The binder covers a patch on a bacterial iron transporter made up of one side of a helix, several strands and the loops between them. It is a mixed surface, with arginines and glutamates set among methionine, phenylalanine, proline and valine.

Target sequence: MTQTLDTLASGARGTISGYDGDPPMRLLEMGLVPGTPVEVVRLAPLGDPMDVRVRGFHLSVRKAEASRVVIEVAS

Starting antibody Fv: VH: QVQLVQSGAEVKKPGSSVKVSCKASGGTFSRALIHWVRQAPGQGLEWMGEIFVIQGNIDYNQRFKGRVTITADESTSTAYMELSSLRSEDTAVYYCARAILLGDVYVMVIWGQGTLVTVSS VL: DIVMTQTPLSLSVTPGQPASISCRSSQSVLFFPDLNYLHWYLQKPGQSPQLLIYEASNRFSGVPDRFSGSGSGTDFTLKISRVEAEDVGVYYCMQTDDVPHTFGQGTKLEIK

Modelled complex:
């Protein structure tokens, strides 16, 4: 099942399958490429930004960026 | 090849601050993930925090909350760690280390030589 | 915080003999689907730490193949098939699954 990263709830896991449109350069520079596993840790109180675990660190991702990240959701 | 050269040893009084520098040579500093790790004499390693330089993304070990400030200056390819309100138990060797993406994870590979900070009254 | 517990804390080995160091985490450091965010470092006397093994079992470039890592989840092992004089130092496991990143207490390896 695929969705965009911005639609995932806390605790949700998935693997980046691609990008909708041009990838945000910030994410590519940090190695967030297709095949990368990610986990949503929490959302800020207003739902933006998201705190994600990826590649051994925590990354704050704004929903505008996250909406372009296509995720194959894990169960 | 990337190298990290740290500032020299410091002797500090309790209640003061210390700022340790970590100058990178070689490699691309703007895309660096820099960690700070300390080691009290005869003790193990303790992670203090990290900065992803170009993004400004910083994580701190909560153990040091409010006392550690990690920064980077891209124009000089230098990362800094400042520890305030020093206590005698802050006496340690402070290391910076650059993580490299290996397989699927960033892992500390390149280490500075360490900076001894001695806190004594 | 994830507590990393190493055993033994000290190890004295005759040259040419094997050595084994255990590292146990207080919670799983397995990041899905099957990534163990567990690494091993060696700190030789008077030196900065150096990476030996990343992701539980991958030898870093230049590390001799007598070093091997295994394990998953909460239980990990570093093995040295034939200890040499240059292997003297303190071995640390480290998790990077969660913040704060944490090290084990260290295992001091000496030659007897």
């Amino acid at each position: 099942m695929t969705q965009t990263l911005d639609t995932l709830a806390s605790g949700a896991r998935g693997t980046i399958s691609g990008y909708d449109g041009d990838p945000p350069m910030r994410l590519l520079e940090m190695g967030l490429v297709p095949g990368t596993p990610v986990e949503v840790v929490r959302l800020a109180p207003l739902g933006d930004p998201m705190d994600v675990r990826v590649r051994g660190f925590h990354l704050s991702v704004r929903k505008a960026e996250a909406s372009r990240v296509v995720i194959e959701v894990a169960s | 090849q990337v190298q990290l050269v740290q500032s020299g040893a410091e002797v500090k009084k309790p209640g003061s601050s210390v700022k340790v520098s970590c100058k990178a040579s070689g490699g691309t500093f703007s895309r660096a993930l820099i960690h700070w790790v300390r080691q009290a004499p005869g003790q193990g390693l303790e992670w203090m925090g990290e900065i992803f330089v170009i993004q400004g993304n910083i994580d701190y070990n909560q153990r040091f909350k409010g006392r550690v400030t990690i920064t980077a200056d891209e124009s000089t390819s230098t990362a800094y760690m400042e520890l305030s309100s020093l206590r005698s138990e802050d006496t340690a060797v402070y290391y910076c280390a650059r993580a490299i993406l290996l397989g699927d994870v960033y892992v500390m590979v390149i280490w500075g030589q360490g900076t001894l900070v001695t806190v004594s009254s | 915080d994830i507590v990393m517990t190493q055993t033994p804390l000290s190890l004295s080995v005759t040259p040419g003999q094997p050595a084994s160091i255990s590292c146990r985490s207080s919670q799983s450091v397995l990041f899905f689907p099957d990534l163990n965010y567990l690494h091993w470092y060696l700190q030789k006397p008077g030196q900065s730490p150096q990476l030996l093994i990343y992701e539980a079992s991958n030898r870093f470039s230049g590390v001799p193949d007598r070093f091997s890592g295994s394990g998953s989840g909460t239980d990990f092992t570093l093995k040295i098939s034939r200890v040499e004089a240059e292997d003297v130092g303190v071995y640390y496991c480290m998790q990077t699954d969660d913040v704060p990143h944490t090290f084990g207490q260290g295992t001091k390896l000496e030659i007897k």

Binder residues are marked HC for the heavy chain or LC for the light chain, and unmarked residues belong to the target. Numbering is sequential along each chain, not by an antibody scheme. All structures and effects on binding come from a predictive model, and none is measured.

In the starting design, CDR-H2 lies against the helix at R26 and M30, while CDR-H3 runs alongside R55. CDR-L1 covers the strand from P37 to E39, and CDR-L3 meets R53, G56 and H58. Each round makes a mutation in the template, meaning the best design so far, and is judged against it.

Round 1 makes LC D97N in CDR-L3, and predicted affinity increases over the starting design. The aspartate forms a salt bridge and a backbone hydrogen bond with R53, and the neutral asparagine keeps only the latter. Elsewhere, HC R31 settles against E29 and HC Q55 reaches L59 and the S60 backbone, while packing is lost between HC Q55 and R26 and between LC F32 and A74. The benefit may come from this wider adjustment, since the local contacts do not explain it. LC D97N is carried forward.

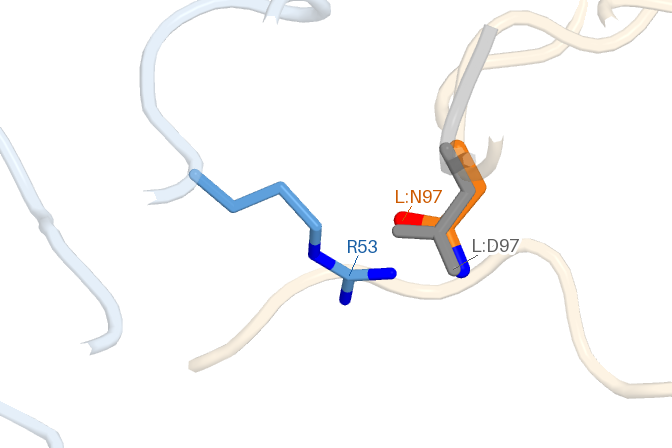
LC D97N beside R53, with the old side chain in gray, the new one in orange and the target in blue. Only one of the repeated predictions is pictured each time, with dashes for its possible hydrogen bonds; the description keeps to bonds found in a majority of the models.

Round 2 sets HC Y106G against the template, and the better predicted binder is the template, by a wide margin. This CDR-H3 tyrosine rests against M30, R55 and F57 and hydrogen bonds to the backbones of M30 and R55. With glycine, the binder cannot be placed reliably. Removing the ring probably empties a space between helix and loop, and glycine may also loosen CDR-H3.

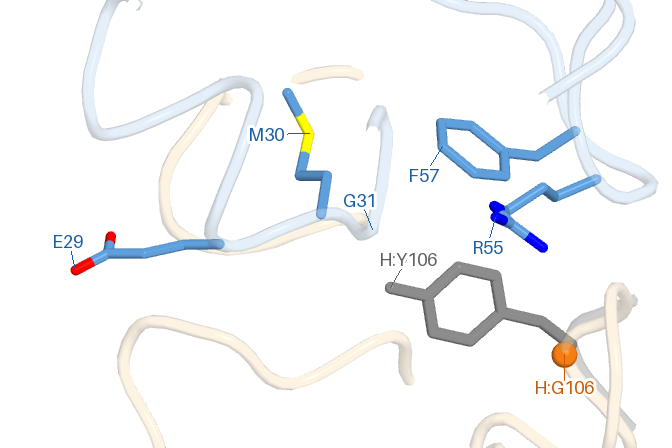
HC Y106G laid onto the template's pose, with E29, M30, G31, R55 and F57.

In round 3, the LC F31L variant is severely impaired in modelled binding. The CDR-L1 phenylalanine spans P37, V38, E39 and R53, whereas the leucine variant has no dependable binding geometry. Leucine is hydrophobic too, but its shorter, branched shape seems a poor substitute for a flat ring across these strands.

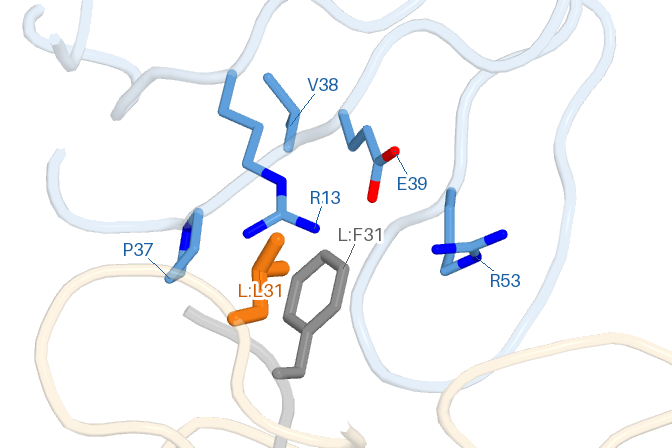
LC F31L with R13, P37, V38, E39 and R53.

Round 4 brings the LC Y37Q variant: it is expected to bind the target worse. This CDR-L1 tyrosine leans on R55 and G56, while glutamine only grazes G56. HC R31 also loses its packing against E29. A slender, flexible amide apparently cannot cover the target loop as the ring does.

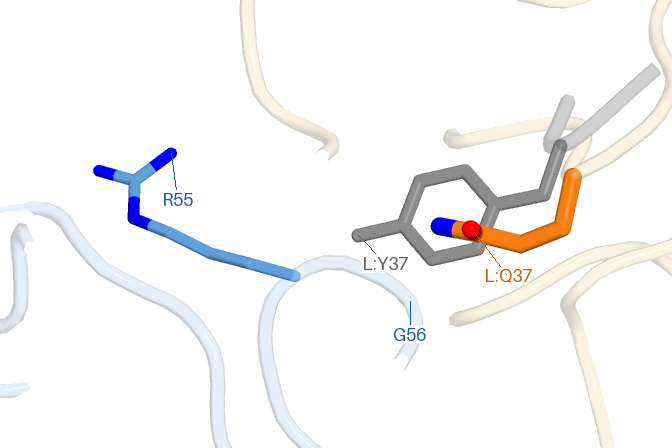
LC Y37Q next to R55 and G56.

In round 5, LC F31D renders the binder less potent in predicted binding. Aspartate trades the ring's contacts with P37, V38, E39 and R53 for salt bridges to R13 and R53. Nearby, LC F32 comes off G14 and LC Y37 off R55. Charge pairing may repay part of the lost packing, which would explain why aspartate costs less than leucine.

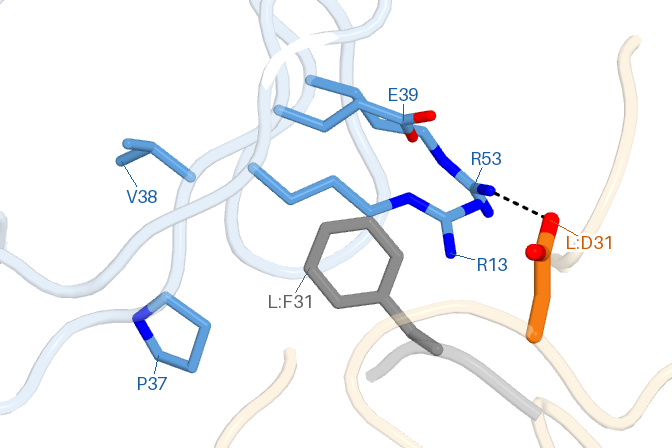
LC F31D among R13, P37, V38, E39 and R53.

With LC F32R in place in round 6, computed binding is much weaker than for the template. This CDR-L1 phenylalanine sits over R13, G14, P37 and V38, and the arginine variant gives no trustworthy complex. Loss of the ring is a likely cause, perhaps compounded by a positive charge close to R13.

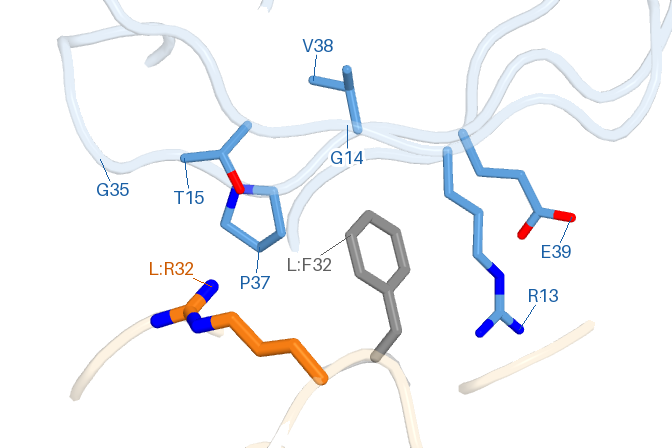
LC F32R with R13, G14, T15, P37, V38 and E39.

Following LC Y37N in round 7, predicted affinity decreases relative to the template. Asparagine gives up the tyrosine's hold on R55 and makes only marginal contact with G56. New packing of HC N57 against L59 and HC V105 against G56 does not make up the difference. As with glutamine, the side chain appears too small for the space.

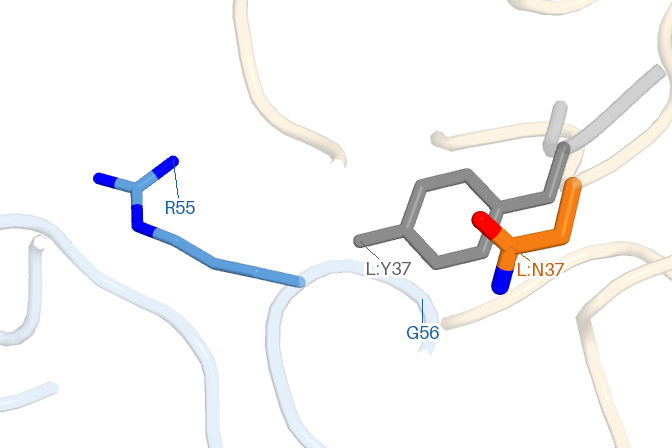
LC Y37N next to R55 and G56.

Between the template and the LC F32L variant of round 8, the prediction strongly prefers the template. The ring that covers R13, G14, P37 and V38 is gone, and the variant's placement is too uncertain to read contacts from. Since leucine is uncharged, repulsion cannot explain both results at this position, and the shared loss of a broad aromatic face is the likelier reason.

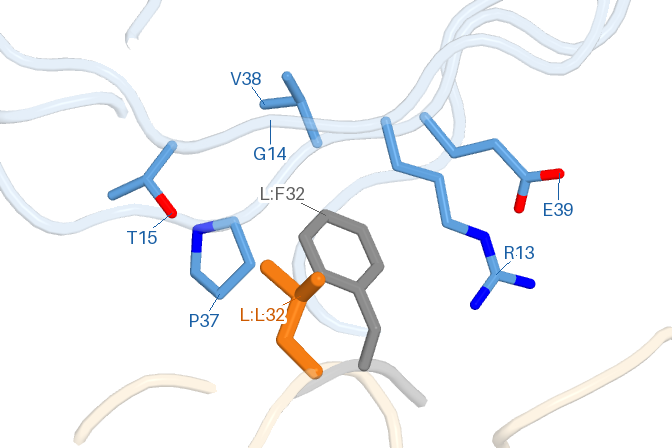
LC F32L with R13, G14, T15, P37, V38 and E39.

In round 9, the LC N97W variant is greatly impaired in computed binding. The template's asparagine makes a backbone hydrogen bond with R53, but with tryptophan the model finds no convincing arrangement. Such a bond needs no particular side chain, so the bulky indole may be crowding the site or distorting CDR-L3.

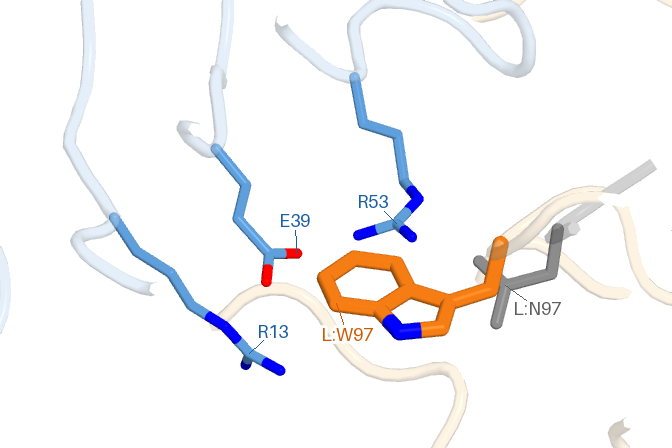
LC N97W with R13, E39 and R53.

Round 10 brings the HC Q55D variant: it is predicted to bind the target better. The CDR-H2 glutamine hydrogen bonds to R26 and the S60 backbone and touches L59. Aspartate instead lies against R26 and M30 and forms a salt bridge with R26. HC N57 takes over the contact with L59, although HC R31 stops packing against E29. A short acid seems well matched to this arginine on the helix, and HC Q55D joins LC D97N in the template.

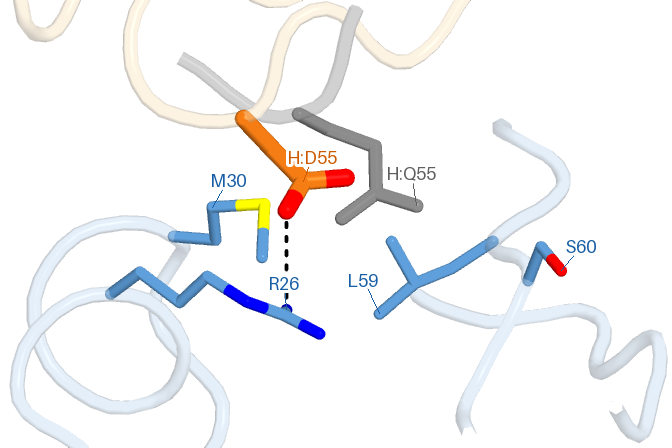
HC Q55D with R26, M30, L59 and S60.

In round 11, HC R31I leaves the binder neither more nor less potent in modelled binding. In the current template this CDR-H1 arginine forms a salt bridge with E29, and isoleucine replaces it with packing against the same residue. One kind of contact appears to offset the other, and the template keeps its arginine.

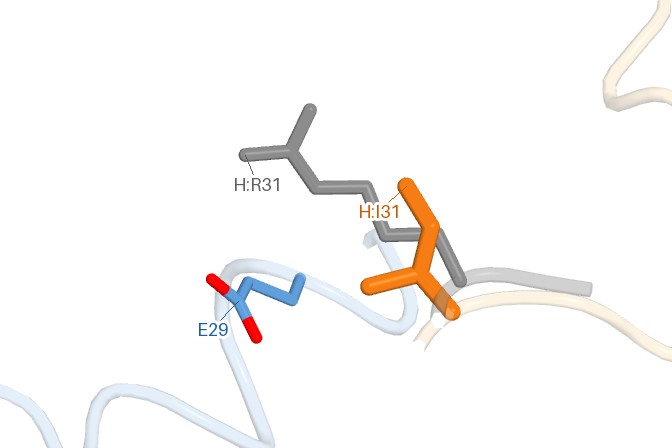
HC R31I beside E29.

With HC R31K in place in round 12, predicted binding is stronger than for the template. Lysine retains the arginine's salt bridge to E29 and also packs against that glutamate. It plausibly combines what arginine and isoleucine offer separately, with a charged tip on a flexible hydrocarbon stem. HC R31K is carried forward.

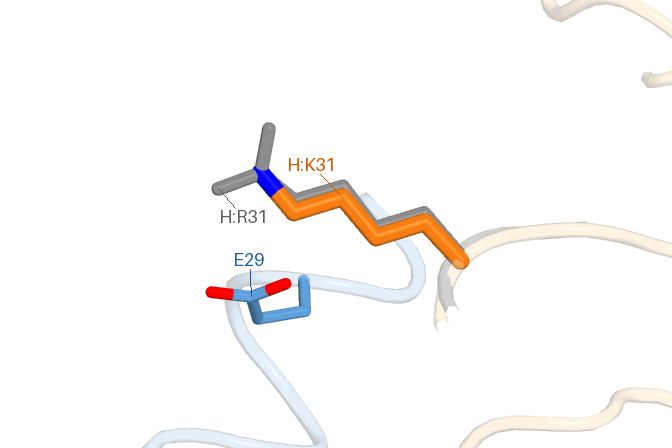
HC R31K beside E29.

Following HC Y106H in round 13, computed affinity falls sharply from that of the template. Histidine preserves the hydrogen bonds to the M30 and R55 backbones and still lies against R55 and F57, but it no longer packs against M30. The visible change is small for so large a drop. It suggests that nonpolar contact with the methionine matters, and that a smaller, more polar ring supplies it poorly.

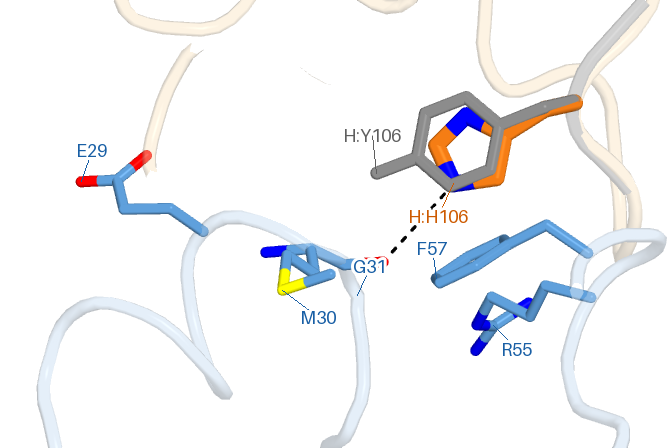
HC Y106H with E29, M30, G31, R55 and F57.

Of the template and the HC Y106W variant in round 14, neither is the clearly better predicted binder. Tryptophan reproduces the tyrosine's hydrogen bonds and its packing against M30, R55 and F57. Taken with glycine and histidine, this points to a need for a ring large enough to cover M30. The extra bulk brings no evident gain, so tyrosine stays.

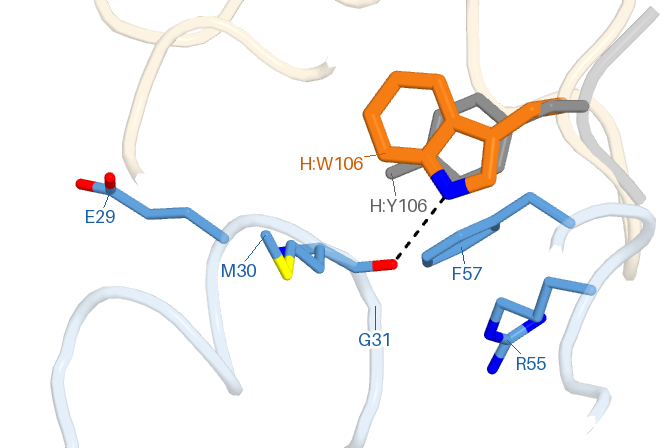
HC Y106W with E29, M30, G31, R55 and F57.

In round 15, the LC Y37D variant is impaired in predicted binding. Aspartate loses the tyrosine's contacts with R55 and G56 and merely brushes R53, forming no salt bridge. CDR-L3 also loses hydrogen bonds from LC N97 to R53, LC D98 to H58 and LC H101 to the G56 backbone, while HC V105 gains contact with G56. Nearby arginines are apparently not enough to make a short acid useful here, and the template is kept.

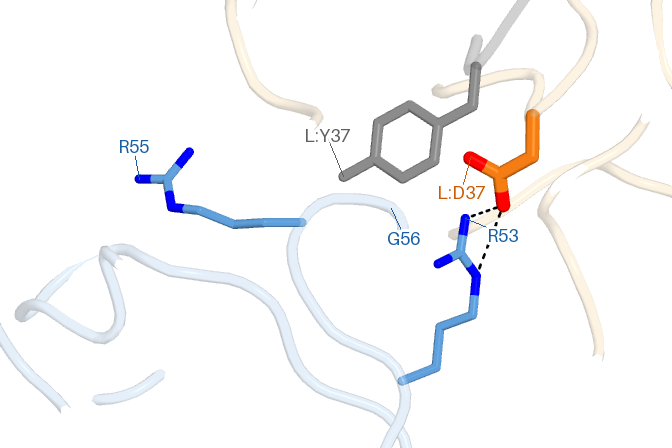
LC Y37D with R53, R55 and G56.

The best design of the series is LC D97N + HC Q55D + HC R31K. It ranks far above the starting design in predicted binding, and its interface is modelled with moderate confidence.

Final sequence: VH: QVQLVQSGAEVKKPGSSVKVSCKASGGTFSKALIHWVRQAPGQGLEWMGEIFVIDGNIDYNQRFKGRVTITADESTSTAYMELSSLRSEDTAVYYCARAILLGDVYVMVIWGQGTLVTVSS VL: DIVMTQTPLSLSVTPGQPASISCRSSQSVLFFPDLNYLHWYLQKPGQSPQLLIYEASNRFSGVPDRFSGSGSGTDFTLKISRVEAEDVGVYYCMQTNDVPHTFGQGTKLEIK

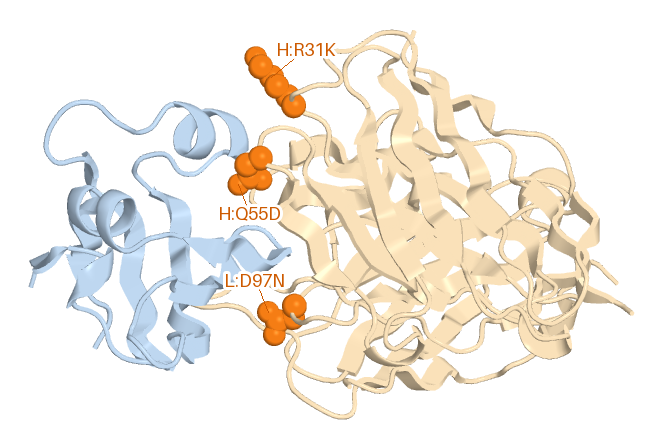
The whole final complex, with the target in pale blue, the binder in pale orange and the side chains that differ from the start as orange spheres.

Against this target, the predictions favor an interface carried by aromatic side chains. They prefer tyrosine or tryptophan at HC 106, against M30, R55 and F57, phenylalanines at LC 31 and LC 32 over the strands around P37 and V38, and tyrosine at LC 37 against R55 and G56. Along the helix they favor complementary charges that also pack, with aspartate at HC 55 facing R26 and lysine at HC 31 facing E29. At LC 97 they favor a small neutral amide over either an acid or a bulky ring. They argue against replacing the aromatics with smaller or nonaromatic residues, even leucine, and against giving up a ring's packing to put an acid near the target's arginines.